# Nanobody variants against a Streptomyces monooxygenase family protein

The target was an antibiotic biosynthesis monooxygenase family protein from an unclassified Streptomyces.

Target sequence (possibly one domain): MIELADVDETSPYPKQLLEETGPVVLVNTIVAPDGKVAEVLAAWTQDSVYFKRQPGFISAQMHKGVGSSRALMNIAVWESAGHLHAALTSPEFAGAAERYPDGTVAHPHLYERLAVQGVCVG

Starting nanobody (numbered sequentially, like the target): QVQLVETGGGLVQAGGSLRLSCVASGGTISDYNVGWFRQAPGKERDFVAGINTDGSNIYYQDSVKGRFTISRDNAKNTVYLQMNSLKPEDTAVYYCKAVDAYLGPLVKGGYVWGRGTLVTVSS

All structures, and all verdicts on whether an edit helped or harmed binding, were computed rather than measured.

## The loops facing target residues 89 to 94

The Ile51Val + Pro105Glu variant was predicted to bind the target far worse. In the starting design, the first baseline, Ile51 in CDR2 only grazed target Pro91, while Pro105 in CDR3 rested against target Phe93 and Ala94. The variant could not be placed reliably. A charged glutamate on that nonpolar patch was a plausible cause, although the two edits were not separated.

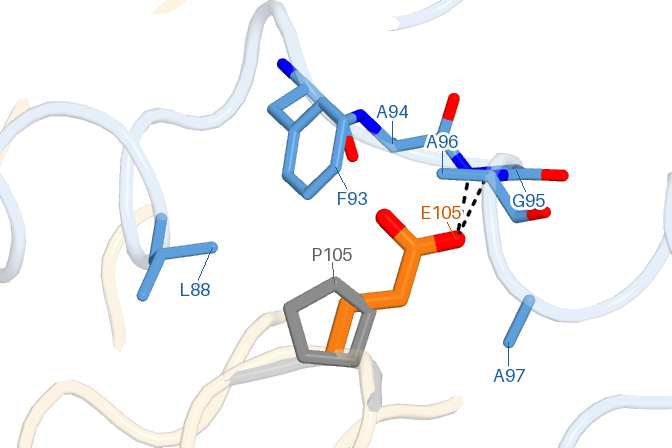
Pro105Glu near target Phe93 and Ala94, with the old side chain in gray, the new one in orange and target residues in blue. Only one of the repeated predictions is pictured each time, with dashes for its possible hydrogen bonds; the text goes by what most predictions agree on, which may be fewer bonds.

When introduced together, Asn33Ile + Asn57Asp + Lys108Pro improved predicted binding, and all three entered the baseline. In CDR1, Asn33 had hydrogen-bonded to the backbone of target Thr89, whereas isoleucine lay against Thr89 and Pro91. Asp57 in CDR2 kept the contact with target Pro91, and Pro108 in CDR3 brushed target Leu4, where lysine had made no lasting contact. In the framework, Phe37 gained target Glu98 and Phe47 gained Ala94 and Gly95, while binder Leu106 lost target Ala96. Broader nonpolar contact may have outweighed the lost hydrogen bond, but no single edit could be credited.

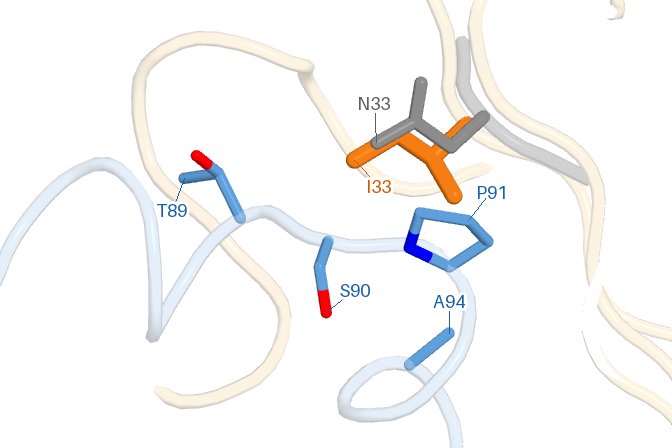
Asn33Ile beside target Thr89, Ser90, Pro91 and Ala94.

With Asn52Gly + Leu106Ile introduced, the predicted affinity fell sharply. Removing the side chain at CDR2 position 52 left only a slight touch on target Pro91. In CDR3, Ile106 kept the leucine's contacts with target Leu4, Phe93 and Ala97 and added Ile2. Binder Tyr59 reached target Pro91, but Phe47 lost target Ala94. Poorer coverage of the proline by residue 52, or a poorer fit of the β-branched isoleucine, could have been responsible.

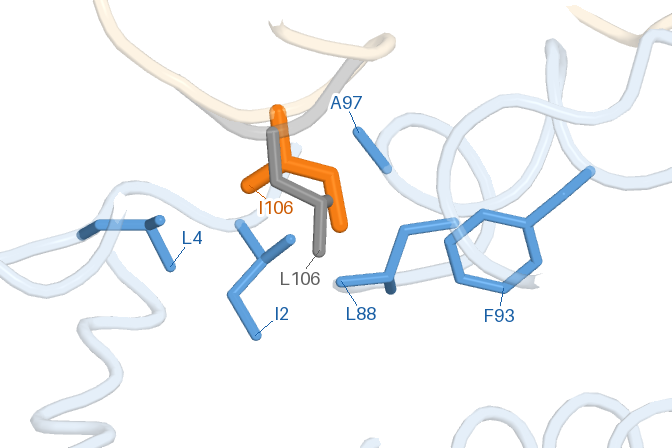
Leu106Ile among target Ile2, Leu4, Leu88, Phe93 and Ala97.

For Asn52Trp + Asp57Ile, the prediction was a large setback. Both original residues had been small and polar and had touched target Pro91, and no dependable complex emerged without them. The bulky tryptophan may have crowded this part of the helix.

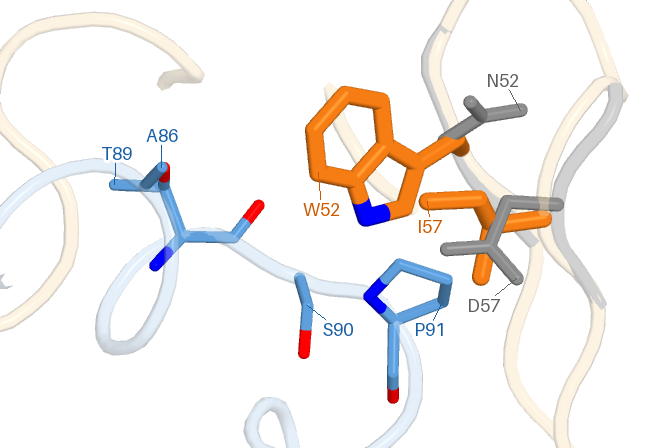
Asn52Trp + Asp57Ile laid onto the earlier design's pose, near target Thr89, Ser90 and Pro91.

The Ile51Trp variant was expected to bind far worse, and its position on the target was uncertain. The isoleucine's marginal contact with target Pro91 did not explain so large a loss. This residue usually points into a nanobody's core, so tryptophan may have distorted the base of CDR2.

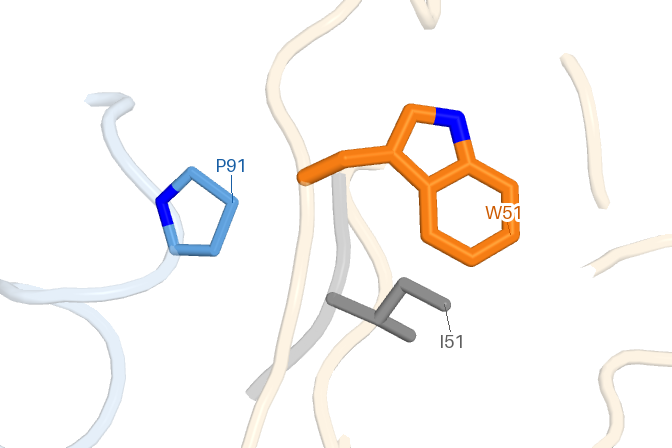
Ile51Trp and target Pro91.

## The contacts with target His85, Glu92 and Glu98

In combination, Lys97Pro + Tyr102Arg severely impaired predicted binding and left no credible binding geometry. Lys97 in CDR3 had formed a salt bridge with target Glu98 and a hydrogen bond to the backbone of target Ala94. Proline could supply neither. Tyr102, in the same loop, had bonded to target His85 through its backbone, which arginine could in principle also do, so the lysine was the likelier source of the loss.

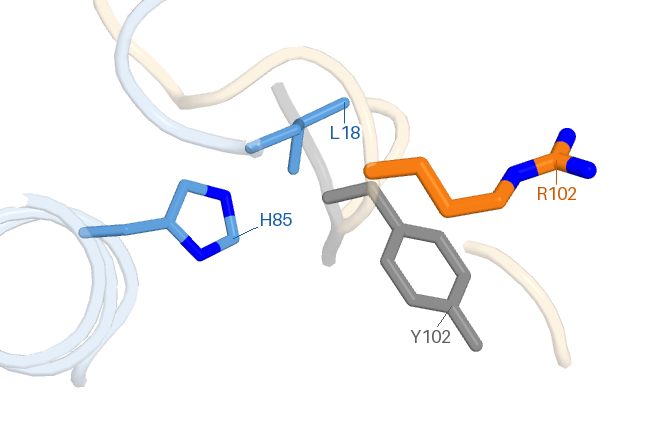
Tyr102Arg near target Leu18 and His85.

With Ile33Leu + Tyr59His + Lys97Met, the computed affinity dropped steeply, and the complex could not be modelled with confidence. Ile33 had contacted target Thr89 and Pro91, and Tyr59 in CDR2 had lain along target Glu92. Methionine resembles lysine in shape but lacks the charge to pair with target Glu98. This again suggested that the lysine mattered, although the other two edits may have contributed.

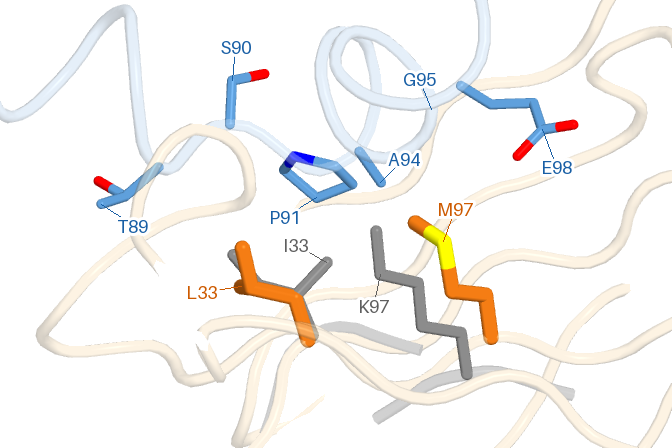
Ile33Leu and Lys97Met near target Thr89, Pro91, Ala94 and Glu98.

The predicted result of Ile33Val + Tyr59Arg + Pro108Trp was a major setback. The shorter Val33 kept target Pro91 but lost Thr89, and Trp108 skimmed target Glu3 instead of Leu4. Arg59 stayed against target Glu92 and added a salt bridge. The framework contacts shifted: Phe37 exchanged target Glu98 for Ala94, and Phe47 exchanged Ala94 and Gly95 for Pro91. Binder Lys97 also settled against target Ala94. The new charge pair, probably exposed to water, apparently could not offset the altered packing.

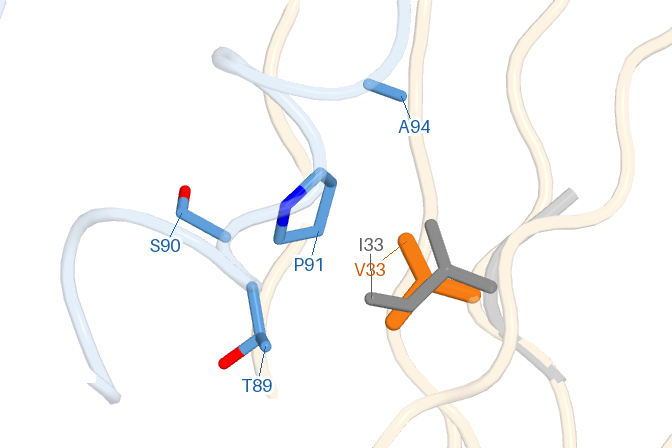
Ile33Val beside target Thr89, Ser90, Pro91 and Ala94.

The Asp57Val + Tyr111Leu variant bound far worse in the prediction, which gave no trustworthy placement. Asp57 had touched target Pro91, and Tyr111 in CDR3 had touched target Met1. The loss of either the carboxylate or the aromatic ring could have mattered.

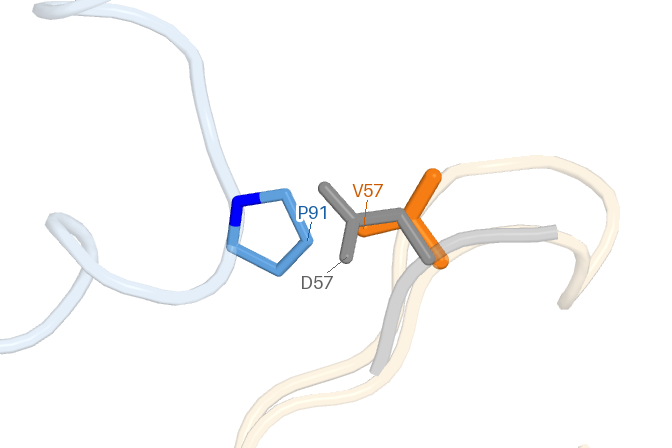
Asp57Val and target Pro91.

When introduced into the baseline, Tyr59Trp + Gly110Ala improved modelled binding, and both edits were carried forward. Tryptophan lay against target Glu92 as tyrosine had, and CDR3 position 110 made no persistent target contact before or after. The contacts therefore did not explain the gain. The larger ring may have covered more surface, or alanine may have stiffened the loop.

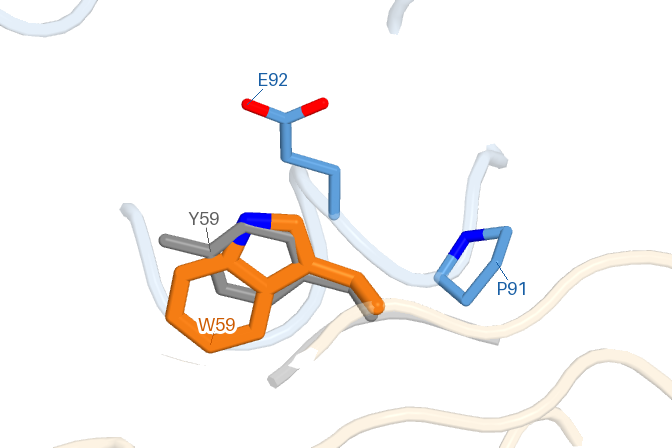
Tyr59Trp beside target Pro91 and Glu92.

## The edges of the interface in CDR2 and CDR3

With Leu103Gly introduced, the predicted affinity fell. This CDR3 leucine had only lightly touched target Thr89, and glycine lost even that. Glycine may also have loosened the loop next to the bond between binder residue 102 and target His85.

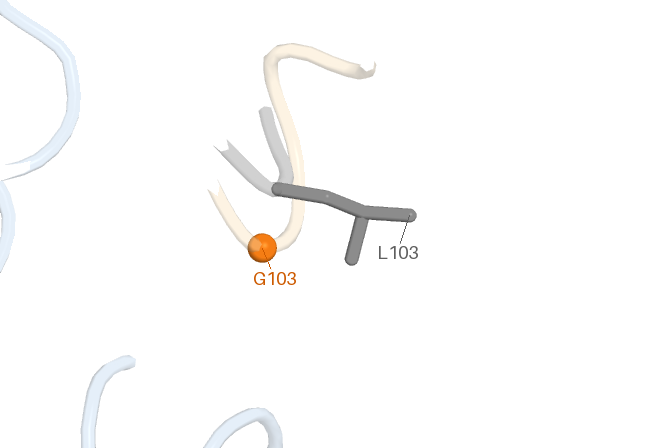
Leu103Gly, with no target residue close enough to be drawn.

On its own, Asp57Ile was a predicted setback. Isoleucine still met target Pro91, so the contacts offered no explanation. Together with the earlier variants carrying isoleucine or valine here, the result suggested that the position suited a small polar residue better than a branched hydrophobic one, perhaps because of solvent exposure or the shape of the turn.

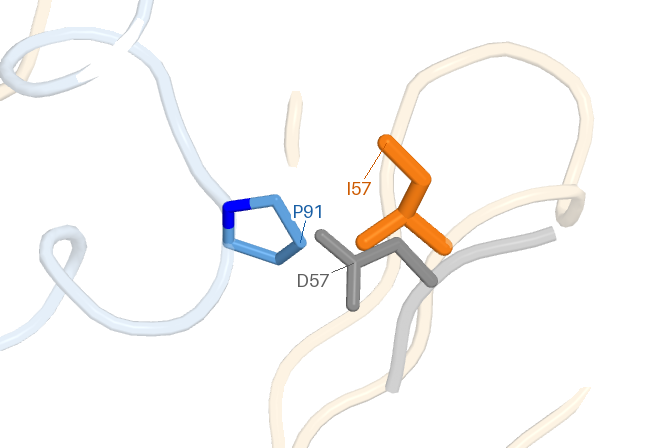
Asp57Ile and target Pro91.

The Tyr102Ile variant was predicted to bind better and became the baseline. Like tyrosine, isoleucine contacted target Leu18 and hydrogen-bonded through its backbone to target His85. Elsewhere, binder Trp59 gained target Pro91 while Ile33 lost it. The compact aliphatic side chain may have fitted Leu18 better or steadied the backbone, but the nearly unchanged contacts left this uncertain.

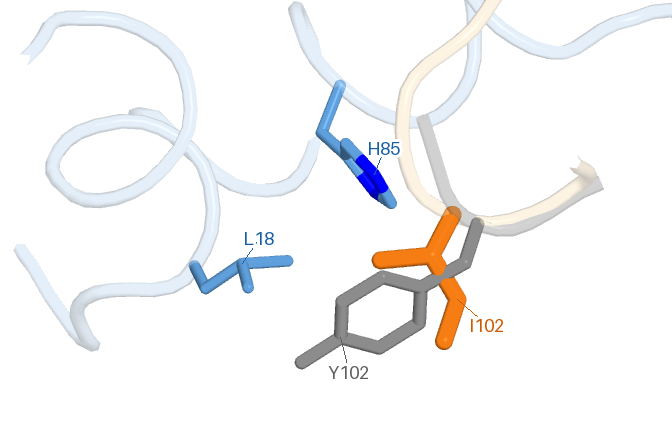
Tyr102Ile beside target Leu18 and His85.

Introducing Ile58Arg + Trp59Asp greatly impaired computed binding. Arg58 in CDR2 lost the isoleucine's faint contact with target Pro91. Asp59 also lost Pro91 and placed a negative charge next to target Glu92. Binder Phe37 lost target Glu98, and Phe47 lost Glu92 and Ala94, while Ile33 regained Pro91 and Leu106 regained Ala96. Charge repulsion and removal of the large ring were the likely causes, though neither edit was tested alone.

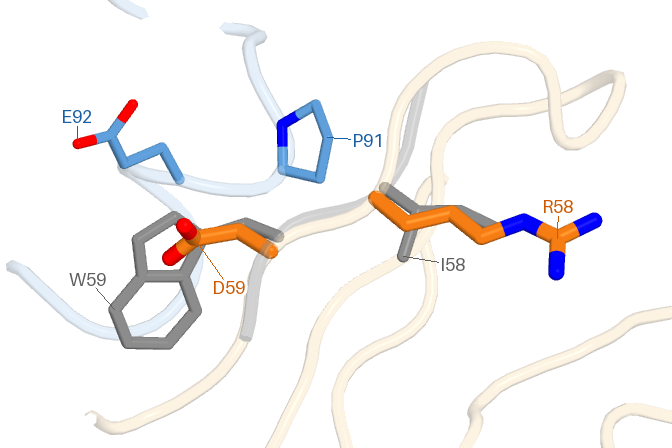
Ile58Arg + Trp59Asp near target Pro91 and Glu92.

With Ile102Leu + Tyr111Met, the expected affinity declined. Leu102 kept target Leu18 and the backbone bond to His85, Met111 kept target Met1, and binder Ile33 regained target Pro91. No lost contact accounted for the decline, which may have reflected side-chain shape at either position.

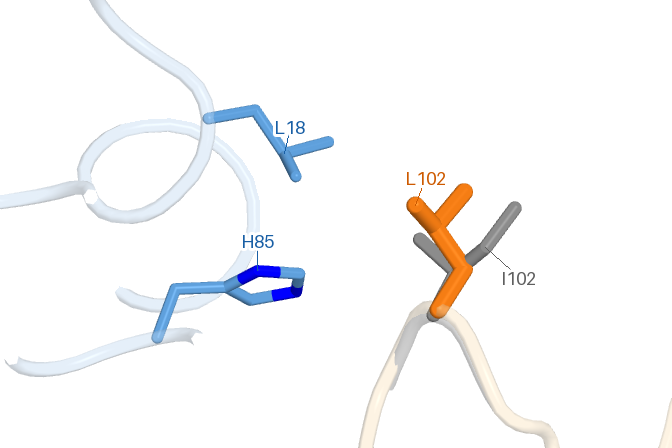
Ile102Leu beside target Leu18 and His85.

## The overall interface

The best design carried Asn33Ile + Asn57Asp + Tyr59Trp + Tyr102Ile + Lys108Pro + Gly110Ala. It was predicted to bind far better than the starting nanobody, and its interface was modelled with confidence.

Final sequence: QVQLVETGGGLVQAGGSLRLSCVASGGTISDYIVGWFRQAPGKERDFVAGINTDGSDIWYQDSVKGRFTISRDNAKNTVYLQMNSLKPEDTAVYYCKAVDAILGPLVPGAYVWGRGTLVTVSS

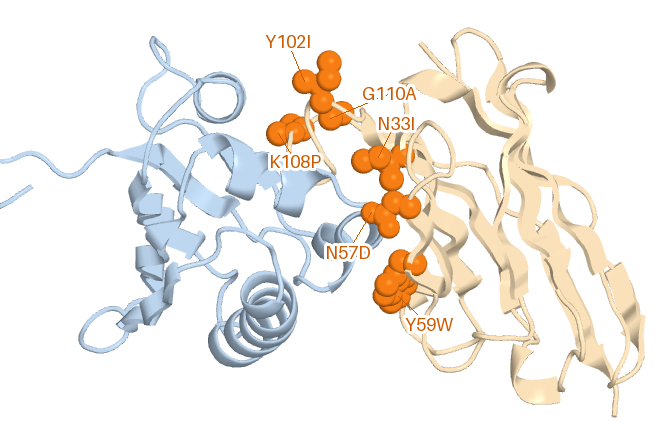
The final complex, with the target in pale blue, the binder in pale orange and the side chains that differ from the start as orange spheres.

The predictions favored largely nonpolar coverage of the target's helical surface from Thr89 to Glu98. Binder Ile33 met target Thr89, Pro105 and Leu106 shared target Phe93, and the aromatic framework residues Phe37, Phe47 and Trp113 lay along Glu92 to Glu98. Leu106 also formed a backbone-to-backbone hydrogen bond with target Leu4. The main charged anchor was binder Lys97, paired with target Glu98 and bonded to the backbone of Ala94.

Around target Pro91, the predictions favored small polar residues at binder positions 52 and 57 and a large aromatic ring at 59 that also covered Glu92. At the edges, they favored isoleucine at 102 against target Leu18, with its backbone bonded to His85, and retention of Tyr111 against target Met1.

The clearest edits to avoid, each predicted to be harmful alone, were tryptophan at binder position 51, isoleucine at 57 and glycine at 103. Evidence from combined edits also argued against removing the charge at 97, placing a charge at 59 or 105, and making residue 52 much smaller or larger.